Biochemist: The target is a cupin domain-containing (S)-ureidoglycine aminohydrolase protein from Marinitoga.

Target sequence: MEDIIKAVDEFFERHPESDFETLELFLYDNFDKKDVEQYLQLLGETILSAESKFKDPMNALLDNEPEVKVIENPSDVLLKKLDVKNWPIWEKEVSTFDWYYEDTEVCYILDGEVIVHTKNYNYKIKKGNLVKFKKGLSCKWEILKPIKKHYNFGITI

Starting minibinder: MTIEELREEMLELVKYLTEKFGEQAAKNIAKEIINRNPKASEEQKEKLYEMFEEVFEEYKRLKQ

This is the structural model for those sequences.
């Protein structure tokens, strides 16, 4: 066991980007089958235990994205990758209304200006902005200049 | 949970993996744990990799 542990550490020192499938081939070529199987069982149990222990904390970090993400000057490469020009269009005159996002929405503002009021911050959004509104957000839209925007659901930026 | 609280838990994991498997193997194990997370985008995985690298360096300083 100690010999395999040392060999694995040296293997990854030489091949830091190698995967565990390649490691398995290396171990079976250089060590007894029973010793390799014992090591791989220990490794697998450790990964599963750690994965289970850290699943919720890692998911919490991933879910700690801002409620509104504003890209003020999105690149043309990004807009083309998202295929924004083919998204449906929504328009709204000067008005104020409450809104709740049942699904994550991404918008590209073609014209107009709005302040989106949230619990923690007021976002000034205008022509040229690419904006993500996270699922679950409660807000108030205060449209200052008539809005024209592309929109899409179920994607992220 | 805060980012600081997550970093503290990552430090405990890094300590355990390094003591059990060695430093280089521990780094690859940490990457595999991140890779198995079905909720993480590639960008989020990159950020988590960077965080683990910082935690590995912190552990190395504390052990000295």

Structural biologist: Every structure and binding effect we discuss is computed rather than measured.

Biochemist: What does p.Met1Leu/p.Gln24Glu/p.Asn28Tyr do to the binder?

Structural biologist: The score is essentially unchanged, so we keep the starting sequence. Leu1 adds contacts with target Ala60 and Asn64. However, Glu24 puts a negative charge beside target Glu13, and Tyr28 loses target Phe12. Gains and losses may cancel.

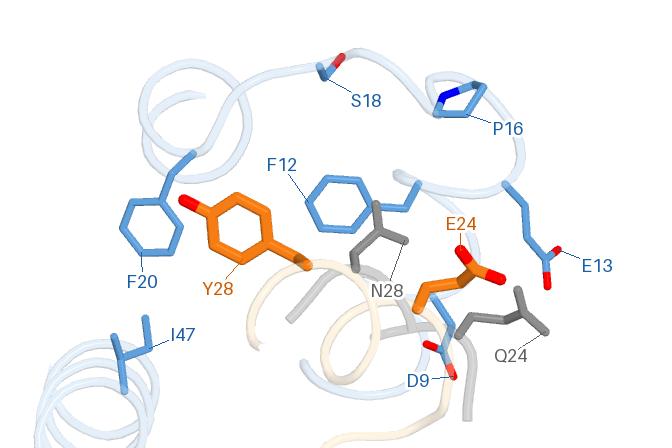
Binder p.Gln24Glu/p.Asn28Tyr near target Phe12, Glu13 and Phe20, with old side chains gray, new ones orange and target residues blue. Throughout, dashed lines are the polar contacts of just the one model drawn; the text counts only contacts that most of the models share.

Biochemist: And p.Ala25Gly/p.Ile33Val/p.Leu48Thr?

Structural biologist: Computed binding goes down. Gly25, in helix 2, loses alanine's backbone hydrogen bond to target Asp9, and Thr48 trades target Leu61 for Met58 and Leu62. Val33 actually gains neighbors, but glycine and threonine are poorer helix formers, which may outweigh that.

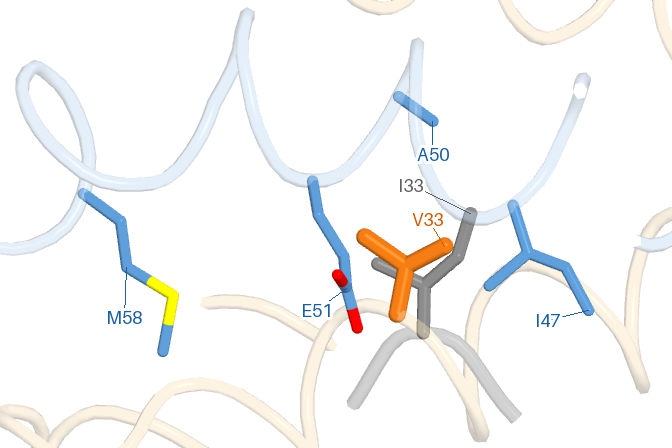
Binder p.Ile33Val beside target Ile47, Ala50 and Glu51.

Biochemist: How does p.Glu9Ala/p.Phe21Leu/p.Ile34Lys fare?

Structural biologist: It is far inferior by the score. Previously, binder Glu9 touches target Phe54, Ile34 grazes target Met58, and Phe21 rests against target Tyr39, Leu42, Leu43 and Thr46. The mutant cannot be placed reliably, so contacts cannot identify the cause.

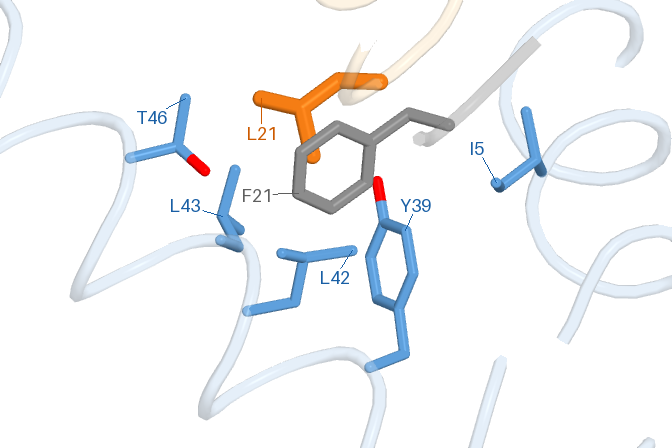
Binder p.Phe21Leu with target Tyr39, Leu42, Leu43 and Thr46.

Biochemist: What about p.Leu6Phe/p.Asn28Gln?

Structural biologist: The pair is predicted to stabilize the complex and becomes the working design. In helix 1, Phe6 keeps target Pro57 and Leu61 and extends across the hydrophobic patch to Phe54 and Met58. Gln28, longer than asparagine, stays against target Phe12 and Phe20 while hydrogen-bonding to the backbone of target Pro16. Either could help.

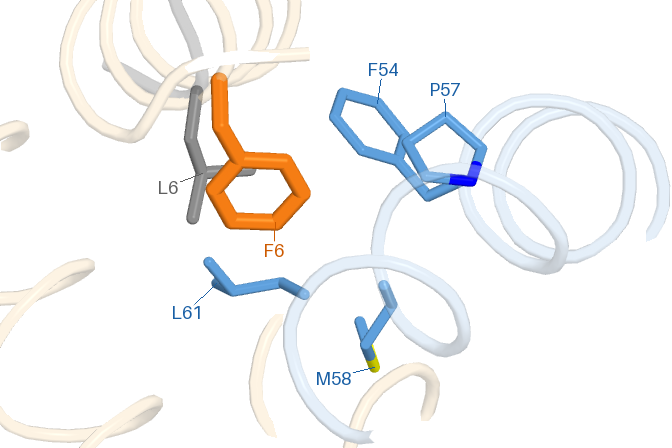
Binder p.Leu6Phe among target Phe54, Pro57, Met58 and Leu61.

Biochemist: On that background, what does p.Glu9Ala/p.Met10Glu/p.Ile29Ala do?

Structural biologist: The modelled interaction gets weaker. Ala9 cannot make glutamate's salt bridge to target Lys53, and charged Glu10 abandons methionine's contact with target Phe54. Ala29 touches target Phe20 but loses Leu43, probably leaving that nonpolar surface less well covered.

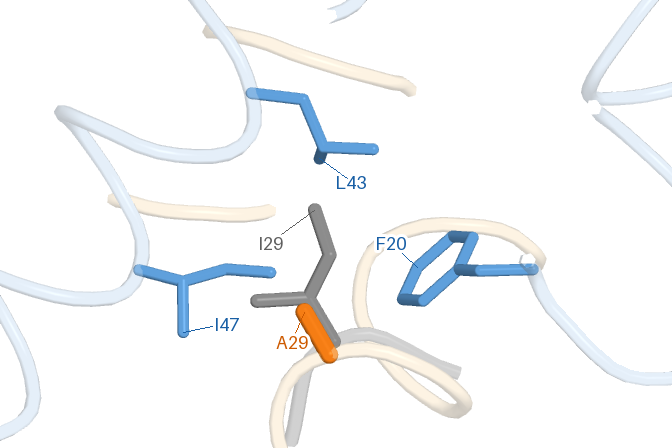
Binder p.Ile29Ala near target Phe20, Leu43 and Ile47.

Biochemist: And p.Phe6His/p.Ala25Ser/p.Ile33Thr?

Structural biologist: This mutant is inferior by the score. His6 lies by target Asp56 and Pro57, giving up Phe54, Met58 and Leu61. Ser25 hydrogen-bonds to target Asp9, and Thr33 gains neighbors, but polar side chains plausibly suit this largely hydrophobic face less well.

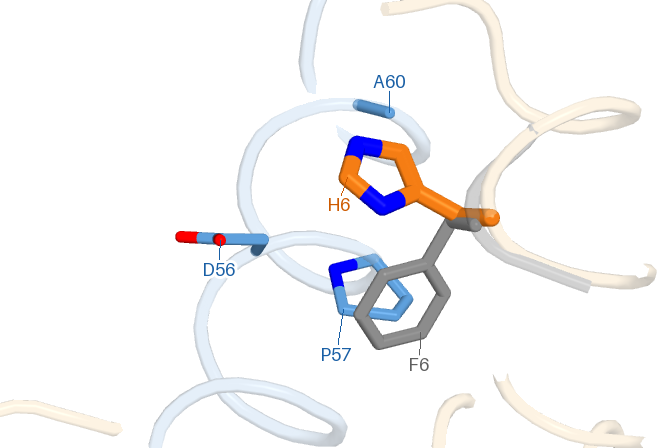
Binder p.Phe6His near target Asp56, Pro57 and Ala60, with the old binder laid onto the new pose.

Biochemist: What happens with p.Tyr16Phe/p.Phe21Val/p.Glu32Leu?

Structural biologist: Computed binding goes up, and all three enter the working design. Where tyrosine only brushes target Thr46, Phe16 lies against target Ser49 and Lys53. Leu32 keeps glutamate's partners, target Phe20 and Ile47, and is a better chemical match for them. Val21 retains target Leu42 and Thr46 while losing Tyr39 and Leu43, so a ring is dispensable in this combination.

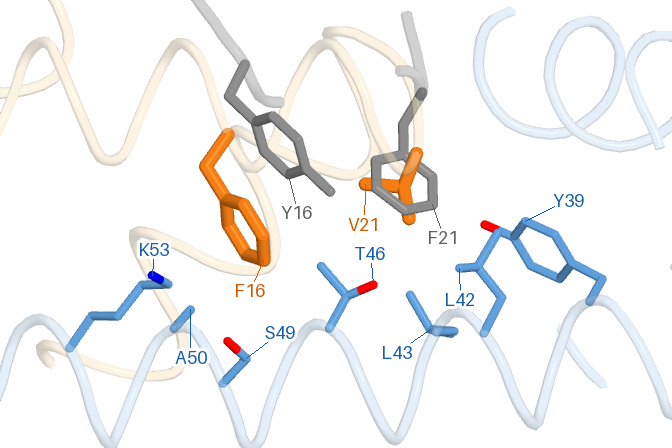
Binder p.Phe21Val/p.Tyr16Phe along target Leu42, Thr46, Ser49 and Lys53.

Biochemist: What comes of p.Ile3Gln/p.Phe6Val/p.Leu48Ile?

Structural biologist: The modelled interaction gets stronger, making this the working design. Gln3 gives up a marginal contact, and Val6 keeps only target Pro57 and Leu61. In helix 3, Ile48 adds target Leu61 to Met58, and binder Met51 also reaches that leucine. Perhaps the smaller valine lets helix 3 share the patch.

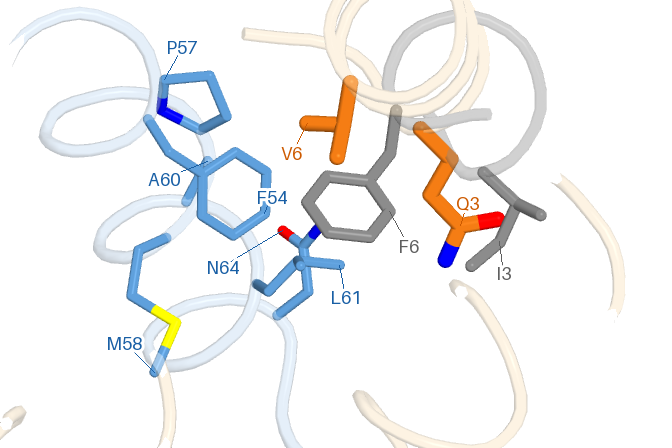
Binder p.Phe6Val/p.Ile3Gln near target Pro57, Leu61 and Asn64.

Biochemist: How about p.Glu9Met/p.Ile29Val/p.Gln44Phe?

Structural biologist: These are predicted to destabilize the complex. Met9 touches target Pro57 just as glutamate does, while the shorter Val29 loses target Leu43. Phe44 drops target Glu65 for Met58 and Leu61, possibly competing with binder Ile48, which loses its own contact with that methionine.

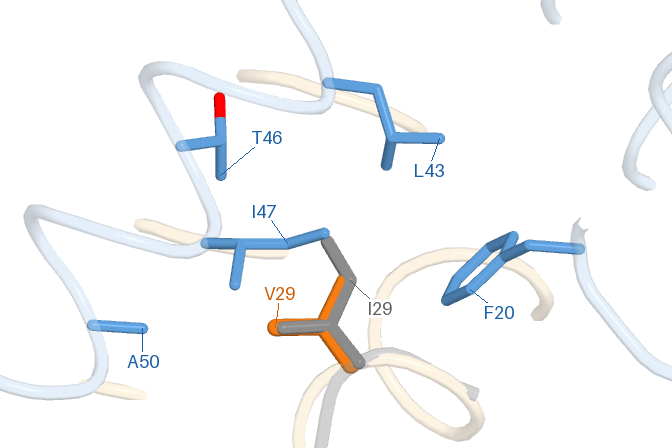
Binder p.Ile29Val facing target Phe20, Leu43 and Ile47.

Biochemist: And p.Met1Phe/p.Arg36His/p.Ala40Tyr?

Structural biologist: Computed binding falls sharply. Phe1 finds no new partners, and Tyr40, in the loop after helix 2, adds target Met58 and Asn59. His36, short and mostly neutral, loses arginine's salt bridge with target Glu51. That loss is a plausible cause, though not isolated.

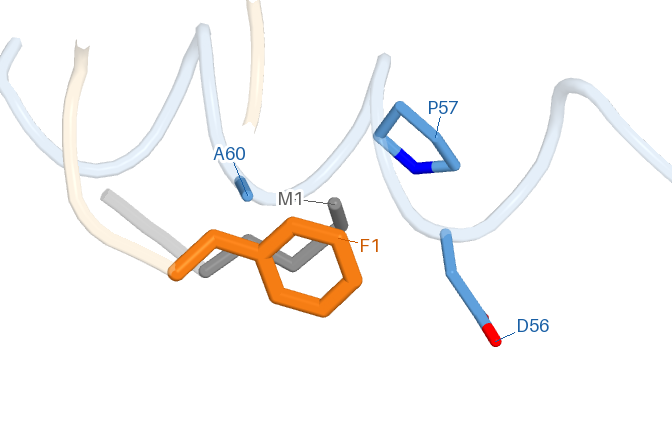
Binder p.Met1Phe beside target Asp56, Pro57 and Ala60.

Biochemist: What does p.Lys39Arg/p.Lys47Arg do?

Structural biologist: The score hardly moves, and the working design stays. Arg39 gains a hydrogen bond to target Asn59 and a salt bridge with target Asp63, while Arg47 has no lasting partner. Such peripheral polar contacts may earn little because water competes for them.

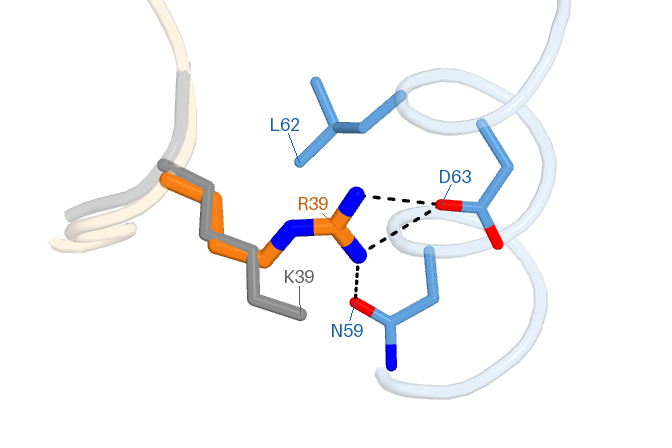
Binder p.Lys39Arg with target Asn59, Leu62 and Asp63.

Biochemist: What about p.Gln3Asn/p.Ala25Leu/p.Ile33Tyr?

Structural biologist: The modelled interaction gets much weaker. Asn3 is marginal. Leu25 presses against target Val8, Phe12 and Leu43, where alanine only skims the surface, and Tyr33 trades target Ala50 for Ile47. Binder Met1, Met10 and Val21 lose contacts, suggesting that bulk on helix 2 disturbs the seating of helix 1.

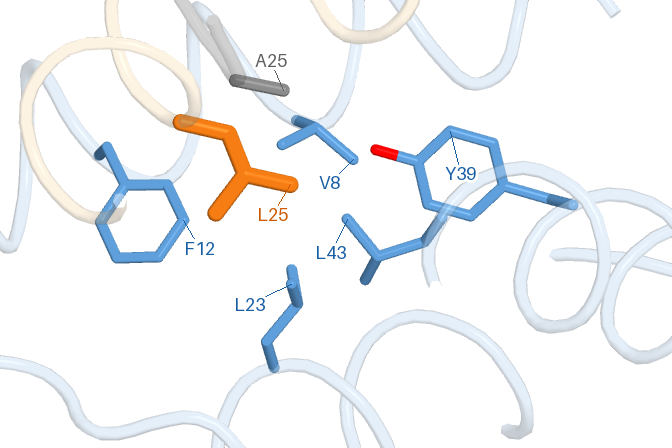
Binder p.Ala25Leu among target Val8, Phe12 and Leu43.

Biochemist: And p.Leu13Trp/p.Gln24His/p.Gln28Trp?

Structural biologist: That is predicted to destabilize the complex greatly. Trp13 keeps target Phe54 but loses Ala50 and Lys53. His24 preserves glutamine's contacts, and Trp28 moves its hydrogen bond from the backbone of target Pro16 to Ser18. Binder Val21 also lets go, so the large rings may hinder a close fit.

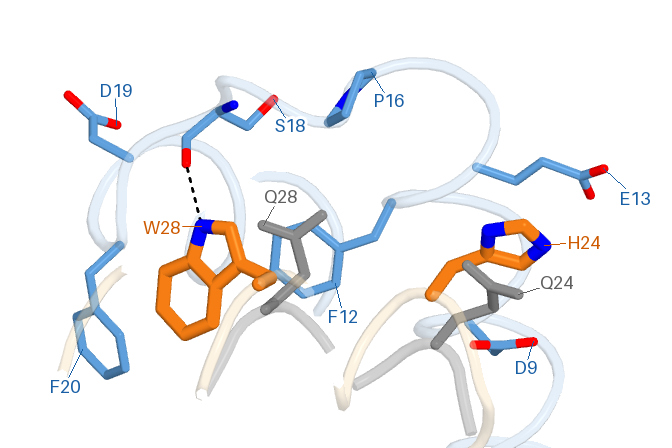
Binder p.Gln28Trp/p.Gln24His near target Asp9, Phe12, Ser18 and Phe20.

Biochemist: How does p.Met10Phe/p.Ala40Leu compare?

Structural biologist: By the score, it is inferior. Phe10 leaves target Phe54 for Pro57, Met58 and Leu61, which other binder residues already cover. Leu40 only grazes target Leu62, against which alanine fits. Extra hydrophobic bulk apparently does not compensate.

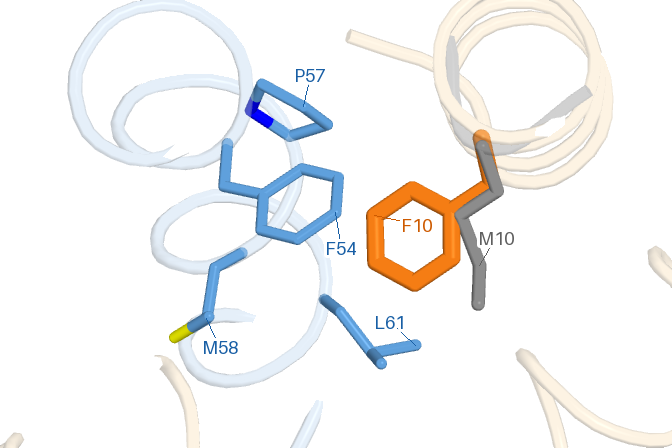
Binder p.Met10Phe with target Phe54, Pro57, Met58 and Leu61.

Biochemist: What happens with p.Gln28Trp/p.Ile29Leu/p.Gln44Asn?

Structural biologist: Computed binding goes down. Trp28 again bonds to the backbone of target Ser18, Leu29 trades target Phe20 for Thr46, and the shorter Asn44 loses target Glu65 and most of its hold on Leu62. The whole binder shifts, making individual effects hard to separate.

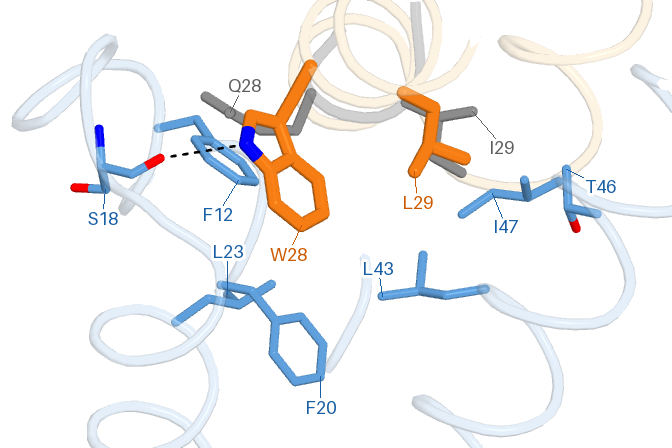
Binder p.Gln28Trp/p.Ile29Leu near target Phe12, Ser18, Phe20 and Leu43.

Biochemist: And p.Leu13Arg/p.Leu32Tyr?

Structural biologist: The pair is much inferior by the score. Tyr32 keeps leucine's partners. Arg13 hydrogen-bonds to the backbone of target Phe54 but loses Ala50 and Lys53. A long cation probably suits neither that nonpolar spot nor the neighboring target lysine.

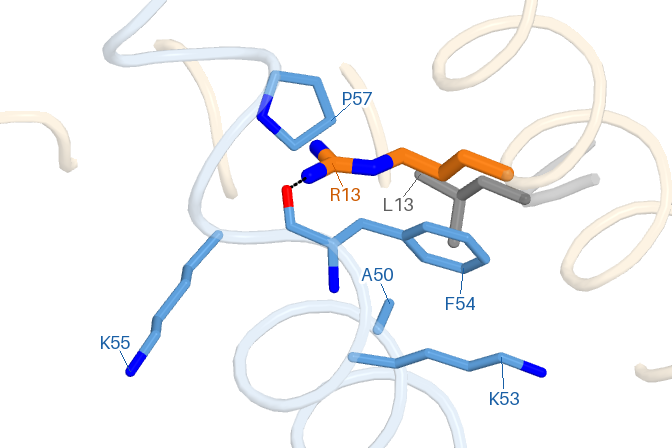
Binder p.Leu13Arg beside target Ala50, Lys53 and Phe54.

Biochemist: What does p.Val6Leu/p.Leu13Val/p.Ile29Val do?

Structural biologist: The modelled interaction gets weaker. Leu6 keeps valine's partners, whereas Val13 loses target Ala50 and Val29 again loses target Leu43. Both shortened side chains may underfill their sites.

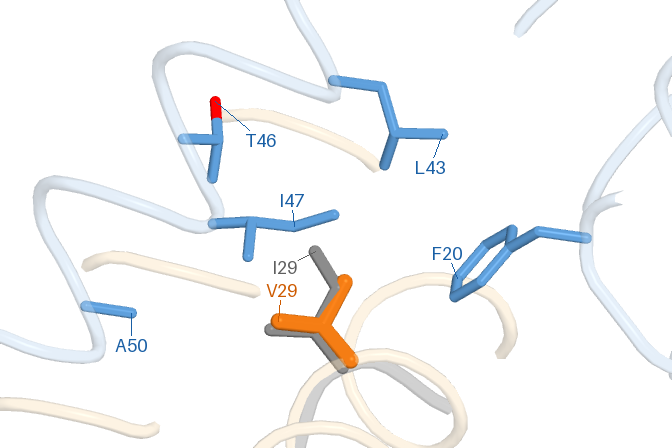
Binder p.Ile29Val with target Phe20, Leu43 and Ile47.

Biochemist: Which design comes out best overall?

Structural biologist: The working design carrying p.Ile3Gln/p.Leu6Val/p.Tyr16Phe/p.Phe21Val/p.Asn28Gln/p.Glu32Leu/p.Leu48Ile relative to the start. It is far superior by the score, with a confidently predicted interface.

Its sequence: MTQEEVREEMLELVKFLTEKVGEQAAKQIAKLIINRNPKASEEQKEKIYEMFEEVFEEYKRLKQ

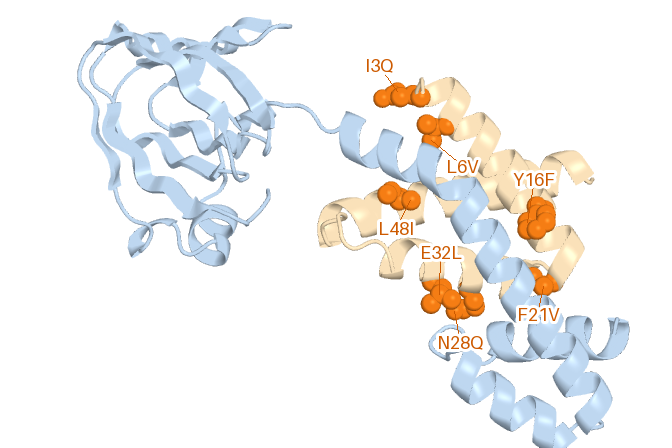
The whole final complex, with the target pale blue, the binder pale orange and side chains that differ from the start as orange spheres.

Biochemist: So what does this target want from a binder?

Structural biologist: The predictions favor nonpolar side chains, mostly medium-sized, along its hydrophobic face, although the substitutions come in groups and single-position preferences remain inferences. Binder Val6, Ile48 and Met51 share target Leu61, while binder Met10, Leu13, Ile33 and Phe52 surround target Phe54. Binder Ile29 and Leu32 cover target Phe20 and Ile47, and binder Phe16 and Val21 line the target helix from Leu42 to Lys53.

Among polar contacts, they favor binder Gln24 and Gln28 bonding to target Asp9 and Pro16, and binder Arg36 pairing with target Glu51. Alanine appears sufficient at binder positions 25 and 40. The models argue against added bulk there, tryptophan at 13 or 28, charge at 10 or 13, and shortening Leu13 or Ile29.